Mutating a minibinder against a Simonsiella muelleri Roadblock/LAMTOR2 protein

The target is the Roadblock/LAMTOR2 domain-containing protein from Simonsiella muelleri.

Target sequence: MSRFPKAIDILSQIQELEGAIIFNFSTKEILGKITREIDLTAVVDILSTTVKHHQNLICELELLDMIEQTLITSNSYYHITYIVPQFDNVAVHAVVSRYTMLPYTIKMLEDAVYSMR

Starting binder sequence: NNDSKSKYKLFILLTDTEQSVEEIAEKIKEKAKKYGISIKSLKIKGKKKILIKGASKEDLEELAKVIKEEAIGEANAVDVDDKYRILKINGGLN

Predicted starting complex, target first:
Amino acid sequence: MSRFPKAIDILSQIQELEGAIIFNFSTKEILGKITREIDLTAVVDILSTTVKHHQNLICELELLDMIEQTLITSNSYYHITYIVPQFDNVAVHAVVSRYTMLPYTIKMLEDAVYSMR
Amino acid sequence: NNDSKSKYKLFILLTDTEQSVEEIAEKIKEKAKKYGISIKSLKIKGKKKILIKGASKEDLEELAKVIKEEAIGEANAVDVDDKYRILKINGGLN
Repeated sequence: MSRFPKAIDILSQIQELEGAIIFNFSTKEILGKITREIDLTAVVDILSTTVKHHQNLICELELLDMIEQTLITSNSYYHITYIVPQFDNVAVHAVVSRYTMLPYTIKMLEDAVYSMR
Repeated sequence: NNDSKSKYKLFILLTDTEQSVEEIAEKIKEKAKKYGISIKSLKIKGKKKILIKGASKEDLEELAKVIKEEAIGEANAVDVDDKYRILKINGGLN
């Protein structure tokens, strides 16, 4: 059961989605998830550390900026993280097949993020 | 966090506001004074960026809470452990 059922509904419409997780990267609380071929539950600690490291890099470069999104392209997947701007320390992470139309997937992820109220 | 002294920094990022960064900085100083928070350093780092340091982590967290509550629009924070809080404010401050 998700705390954000509308966001989960939007995310589930991504045909190429392999897994998704909505989480607080400060507390590591899981706020929602979709498990298809990939269950992201066991890696919430790693995902949280990764977000904080990226923000720390921005801070250490003295850019005075906030992380919004990361995209990691691997051989078989896109790994996409969005910071949720309506809450403190909340992110959505999605793993999608490389065969997705990336602009479509990004639009759906943005829609899901902005649906979170 | 620090074991012997705080290096904690509060970054304020402004979006979608007609208020100048100078106006926002003055409002932040007023709020800090109202809440008894002694800010050693507040520096404007561009048109939309303010760096605040030199107070305790607890005082800067309280200041960030006050700023967020008095934001005209949406606001959110990203925390890097006991080192940084980045607070983005849409629409300016009351």

Every structure and outcome described here is a model's prediction, not an experimental measurement.

1. Q: In the starting binder, L13 on strand 1 packs against target D65 and M66, while A75 on strand 4 grazes target P85. What does L13H/A75V do to binding? A: It is predicted to weaken binding sharply, so the starting design remains the running best. The mutant cannot be placed on the target with confidence. Polar histidine may suit M66 poorly, but either mutation could be responsible.

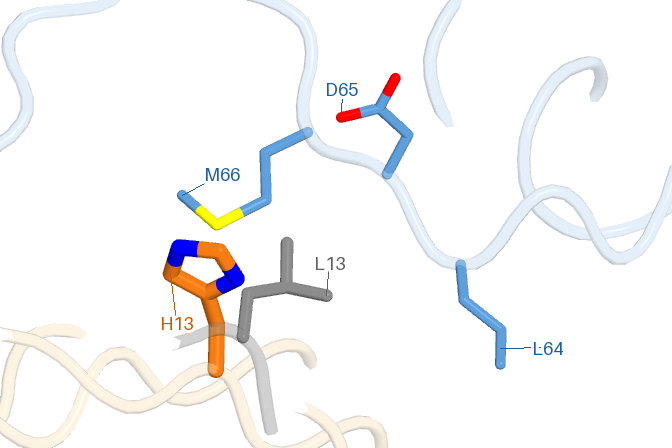
Binder mutation L13H near target L64, D65 and M66, with the old side chain in gray, the new one in orange and target residues in blue. These views use one predicted model apiece and draw its polar contacts as dashes; the discussion ignores those that don't recur across predictions.

2. Q: Binder N76, on strand 4, rests against target P85. What is the expected affinity change for the N76Y mutant? A: A decrease, and N76 stays. Tyrosine still meets P85, but binder K83 loses its hydrogen bond to target N56 and its salt bridge to target E60. Accommodating the large ring may shift how the binder sits.

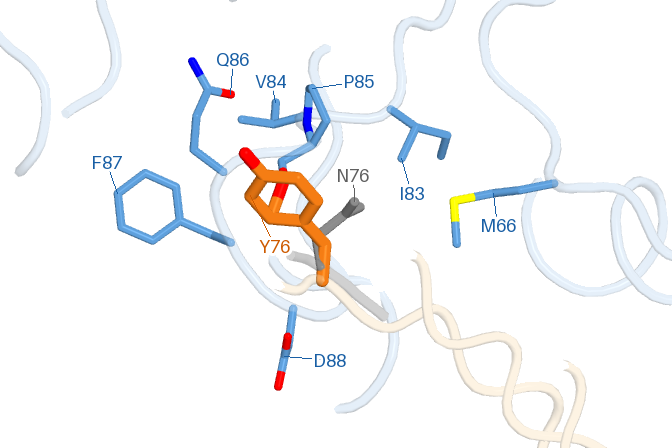
Binder mutation N76Y beside target P85, Q86 and F87.

3. Q: Binder L13 lies against target D65 and M66. On strand 4, binder A77 packs against target D88 and hydrogen-bonds through its backbone to D88 and N89. What's L13E/A77E likely to do to binding? A: Likely diminish it greatly, so the pair is dropped. No reliable bound arrangement emerges. Each glutamate would bring negative charge near a target aspartate, making repulsion plausible at either site.

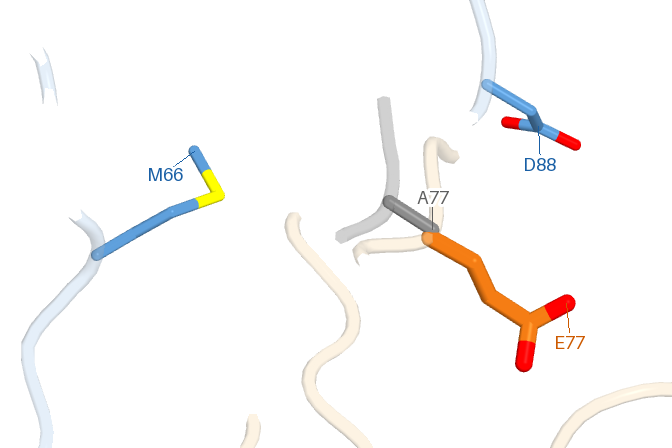
Binder mutation A77E with target M66 and D88.

4. Q: K68, on the binder's helix 2, forms a salt bridge with target D88. What does K68Y do to binding? A: It weakens predicted binding, and lysine is retained. The mutant's position on the target is uncertain. Tyrosine has no positive charge to offer D88, which probably accounts for the loss.

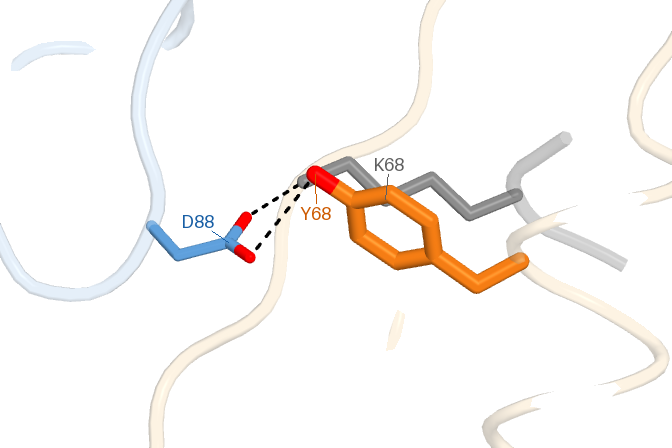
Binder mutation K68Y and target D88.

5. Q: Binder L87, on strand 5, only brushes target M66. What is the expected affinity change for L87G? A: A large decrease, leaving the running best unchanged. The model finds no convincing complex. So light a contact hardly explains this; more likely, flexible glycine undermines the strand or removes packing within the binder.

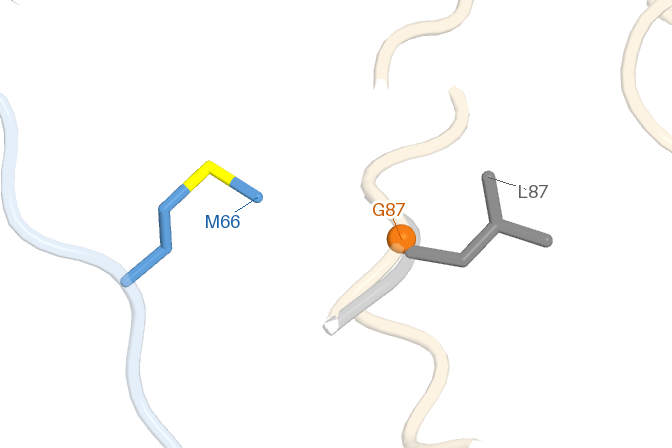
Binder mutation L87G near target M66.

6. Q: L13A shortens the binder side chain that meets target D65 and M66. What's it likely to do to binding? A: Likely diminish it severely, so L13 stays. Again there is no dependable placement on the target. With this position changed alone, the result suggests that leucine's hydrophobic bulk matters, whether for covering M66 or supporting the binder's fold.

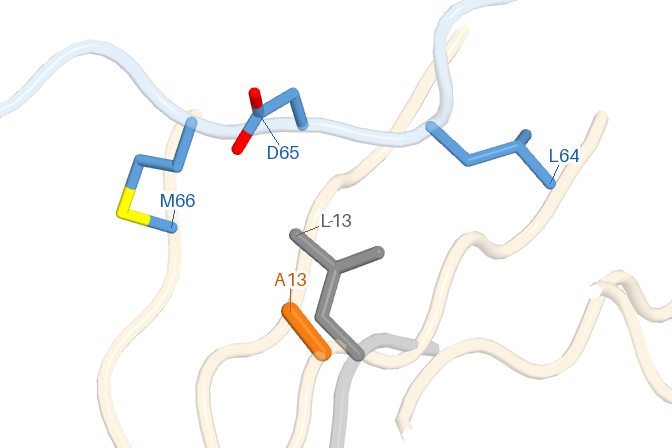
Binder mutation L13A with target L64, D65 and M66.

7. Q: E69, on the binder's helix 2, has no lasting contact with the target. What does the charge reversal E69K do to binding? A: Nothing notable; predicted binding holds steady, and the mutation is not adopted. Lysine finds no steady partner either, so this position probably lies too far from the target for its charge to matter.

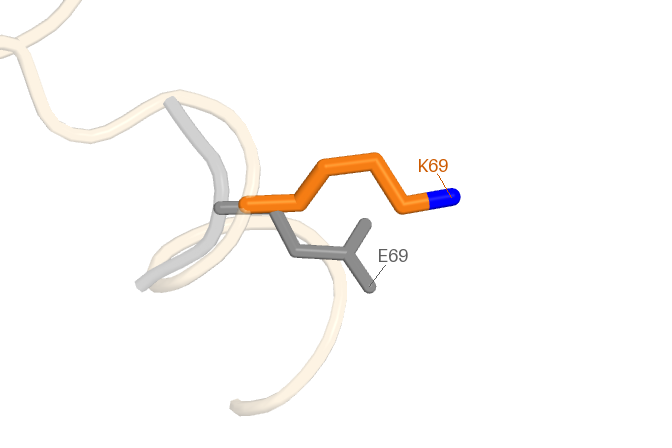
Binder mutation E69K, with no target residue close enough to show.

8. Q: N76G removes the binder side chain that leans on target P85. What is the expected affinity change? A: An increase, making this mutant the running best. G76 forms a backbone-to-backbone hydrogen bond with P85, binder A77 gains one with target F87, and binder E74 now packs against target Q86. Glycine's small size and backbone freedom probably let strand 4 settle closer to this target loop.

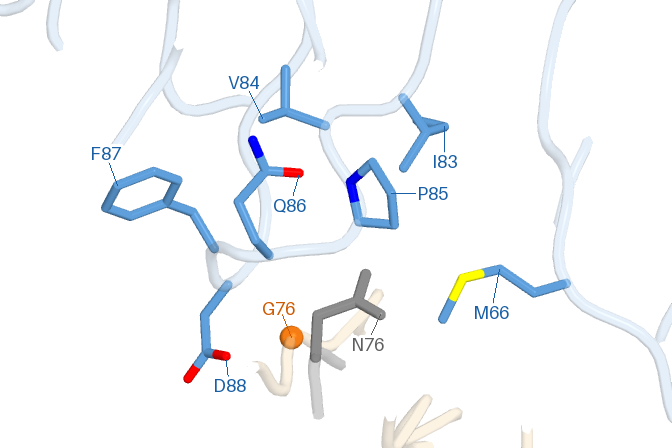
Binder mutation N76G alongside target P85, Q86, F87 and D88.

9. Q: Binder L87 makes only glancing contact with target M66. What's L87M likely to do to binding? A: Likely nothing, so the running best keeps leucine. Methionine touches M66 just as lightly. Set beside the glycine result, this suggests that the position needs a sizeable hydrophobic side chain, with some latitude in shape.

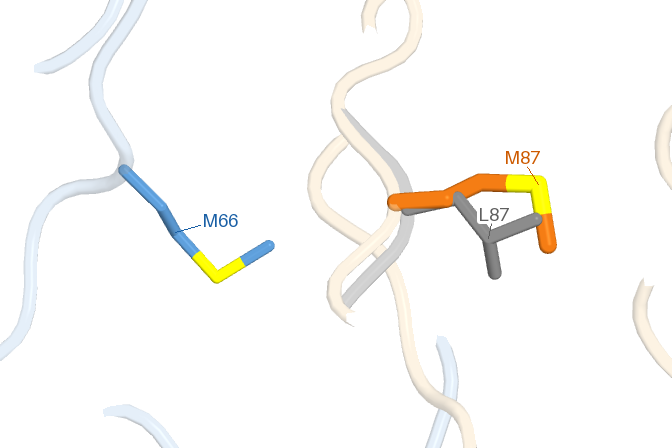
Binder mutation L87M next to target M66.

10. Q: On strand 5, binder I86 packs against target Q55, C59 and M66. What does I86V do to binding? A: Modelled binding stays about the same, and I86 is kept. The shorter valine holds only M66, while binder V78 picks up target I67. That new packing may offset what is lost along the target's helix.

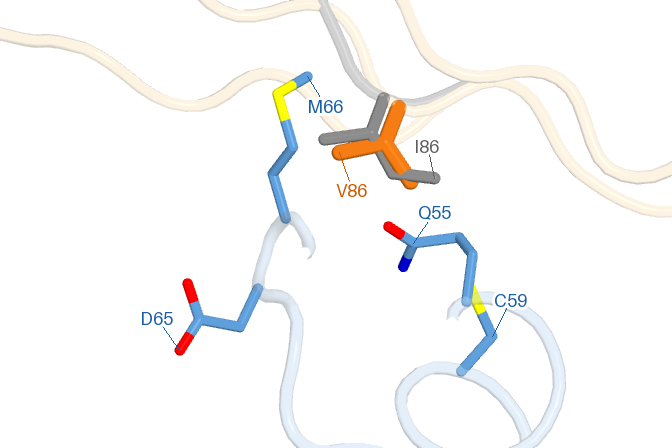
Binder mutation I86V among target Q55, C59, D65 and M66.

11. Q: Binder E74 rests on target Q86. Binder A77 packs against target D88, and its backbone bonds to target F87, D88 and N89. What is the expected affinity change for E74I/A77G? A: A steep decrease, so neither is carried forward. I74 still meets Q86, and G77 keeps the bonds to F87 and N89, but its D88 contacts vanish. Binder L13, D79 and V80 also lose packing with target D65, N89 and N56, respectively. Glycine may loosen the strand here, though losing the charge at 74 could also matter.

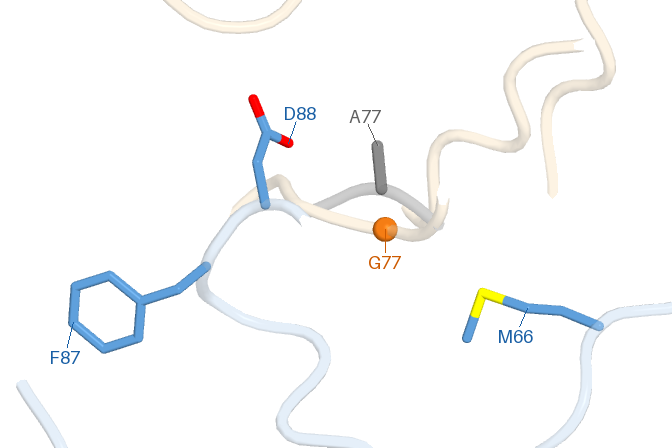
Binder mutation A77G with target M66, F87 and D88.

12. Q: In the running best, R85 on strand 5 forms a salt bridge with target D88. What's R85A likely to do to binding? A: Likely diminish it, and arginine stays. Alanine makes no stable target contact, and the hydrogen bonds from binder A77 to target F87 and binder K83 to target N56 disappear. As with binder K68, positive charge near D88 seems useful.

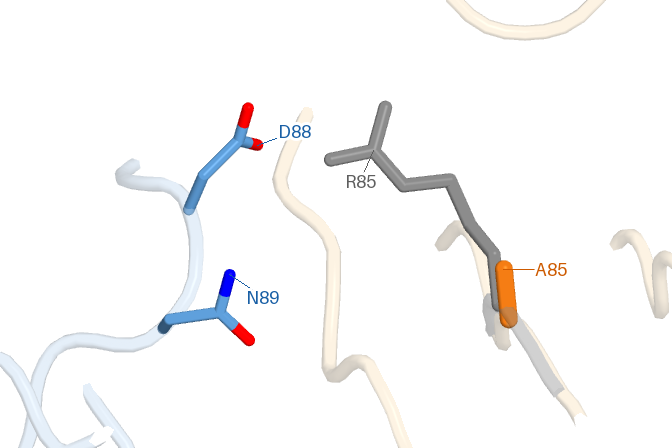
Binder mutation R85A near target D88 and N89.

13. Q: Binder A77 sits against target D88, with backbone hydrogen bonds to target F87, D88 and N89. What does A77Y do to binding? A: It strengthens predicted binding and joins N76G in the running best. Y77 gives up the F87 bond but keeps the others, and now packs against N89 as well as D88. The ring probably helps by covering more of the loop.

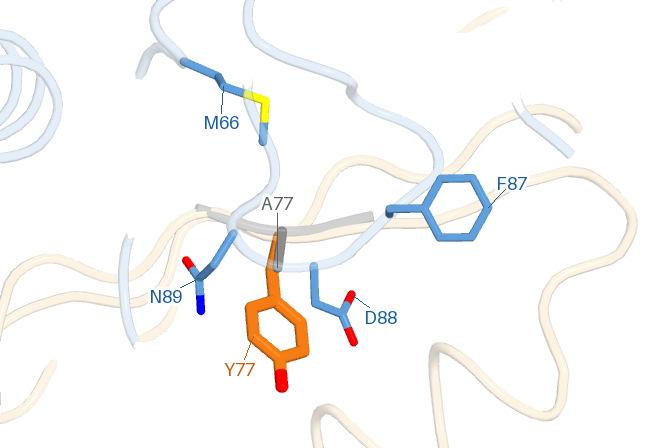
Binder mutation A77Y beside target F87, D88 and N89.

14. Q: Binder Y84, on strand 5, packs against target C59 and hydrogen-bonds to target E60, while G91 in a binder loop has no regular target partner. What is the expected affinity change for Y84I/G91N? A: A large decrease, and both are discarded. I84 scarcely reaches C59, and N91 finds no lasting contact. Binder F11 gains target D65, but binder D81 loses its salt bridge to target K52, and binder I86 leaves C59. Removing the ring may loosen the hold on the target's helix, although an effect of G91N on the fold cannot be excluded.

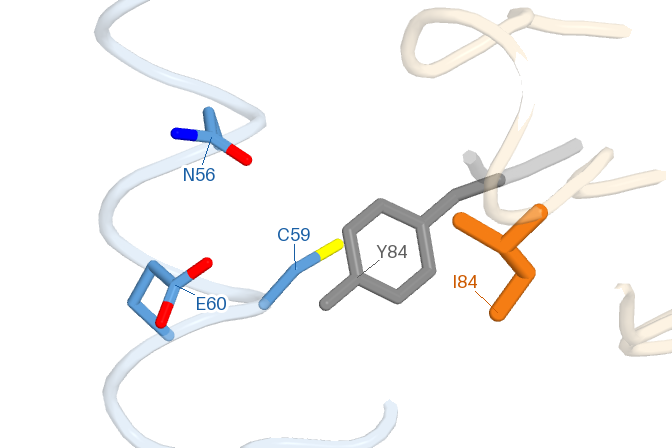
Binder mutation Y84I with target N56, C59 and E60.

15. Q: Binder G76 bonds to the backbone of target P85, and binder Y77 engages target D88 and N89. What's G76N/Y77S likely to do to binding? A: Likely diminish it substantially, so the running best stands. No trustworthy complex is predicted. The pair removes both residues that helped earlier, which plausibly explains the drop, but their shares cannot be separated.

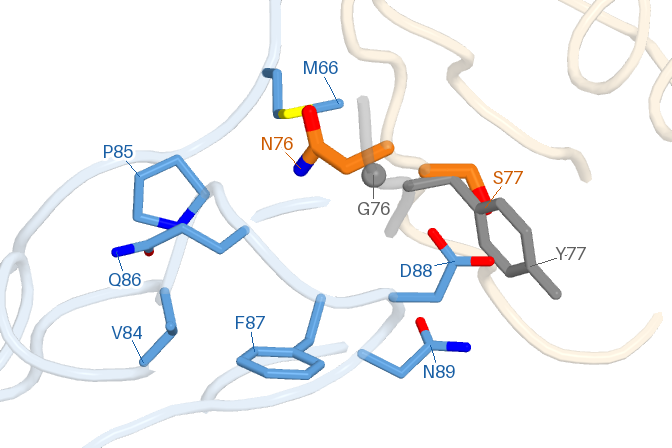
Binder mutations G76N/Y77S along target P85, Q86, F87, D88 and N89.

16. Q: Binder E74, on strand 4, lies against target Q86. What does E74Y do to binding? A: It is predicted to weaken binding greatly, and glutamate remains. The mutant has no well-defined position on the target. E74 pairs with target R117 in the starting complex, so lost charge may contribute, as might the ring's bulk.

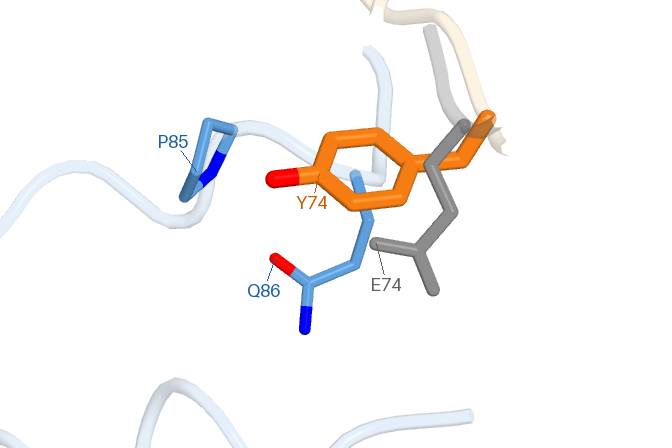
Binder mutation E74Y near target P85 and Q86.

17. Q: Binder D81, on strand 4, forms a salt bridge with target K52. Binder K88, on strand 5, forms one with target E68 and touches target M66. What is the expected affinity change for D81S/K88Y? A: An increase, and both enter the running best. The salt bridges go and S81 has no steady partner, but Y88 packs against target M66 and P85. Binder F11 gains target D65, and binder V80 gains target C59. Meanwhile, binder L13 and Y77 lose packing with target D65 and N89, respectively, and binder K49 loses its hydrogen bond to target L63. Aromatic packing on a nonpolar patch may outweigh these losses, though neither mutation is tested alone.

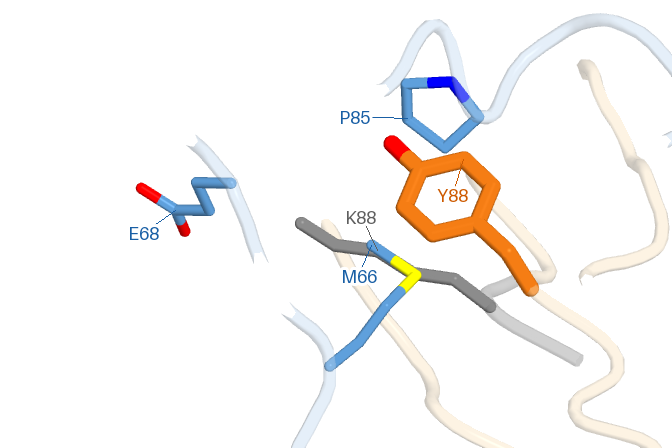
Binder mutation K88Y with target M66, E68 and P85.

18. Q: Binder L51, on strand 3, contacts target L64, and binder Y84 rests on target C59. What's L51F/Y84H likely to do to binding? A: Likely diminish it sharply, so the pair is set aside. F51 and H84 keep the same partners, and the contacts do not explain the drop. A poorer fit from the bulkier phenylalanine or the smaller, more polar histidine is possible.

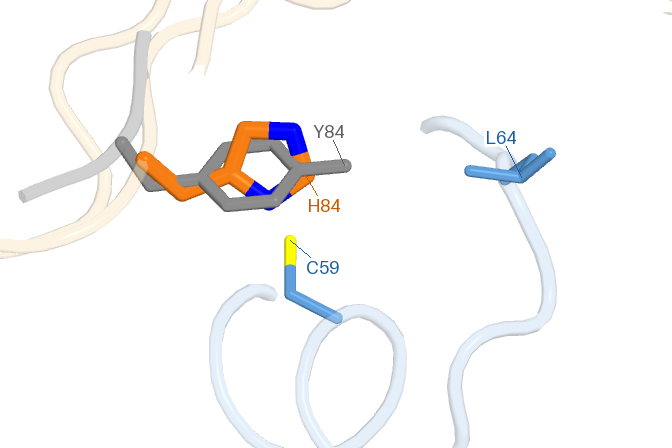
Binder mutation Y84H near target C59 and L64.

19. Q: Binder V78, on strand 4, nestles against target F25 and M66. What does V78L do to binding? A: It weakens computed binding, and valine stays. Leucine keeps both partners and adds target Q55, but the backbone bond between binder G76 and target P85 is lost. The longer side chain may push the strand away from the loop.

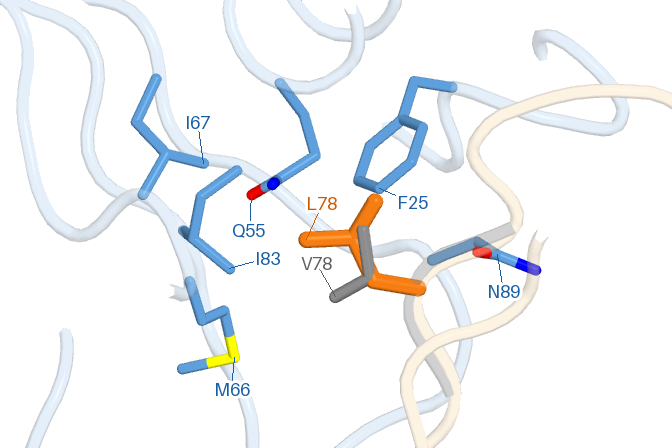
Binder mutation V78L among target F25, Q55 and M66.

The best design overall is N76G/A77Y/D81S/K88Y. It is predicted to bind far better than the starting design, and its interface is modelled with confidence.

Final binder sequence: NNDSKSKYKLFILLTDTEQSVEEIAEKIKEKAKKYGISIKSLKIKGKKKILIKGASKEDLEELAKVIKEEAIGEAGYVDVSDKYRILYINGGLN

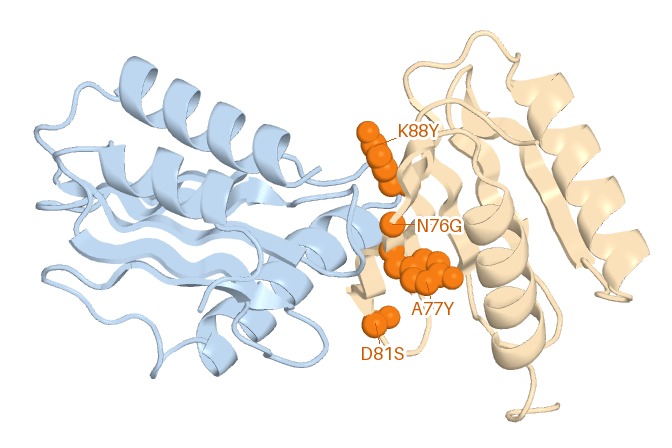
The final complex, with the target in pale blue, the binder in pale orange and side chains that differ from the start as orange spheres.

For this target, the predictions favor a binder strand that hydrogen-bonds along the loop from target P85 to N89. On the binder, that means glycine at 76, apparently for close approach, tyrosine at 77 against target D88, compact valine at 78 against target F25 and M66, and D79 bonded to target N89.

Around that strand, they favor hydrophobic and aromatic cover. Binder L13, I86 and Y88 gather around target M66, with valine tolerated at 86 and Y88 tested only alongside S81. Binder F11 and L51 meet target L64, while binder V80 and Y84 meet target C59. The charges that appear worth keeping are binder K68 and R85 near target D88, and binder E74 near target R117.

The predictions argue against removing those charges, cutting binder L13 to alanine or L87 to glycine, and adding bulk at 76 or 78. Replacing binder Y84, or putting glutamate, glycine or serine at 77, also looks risky, though that evidence comes only from double mutants.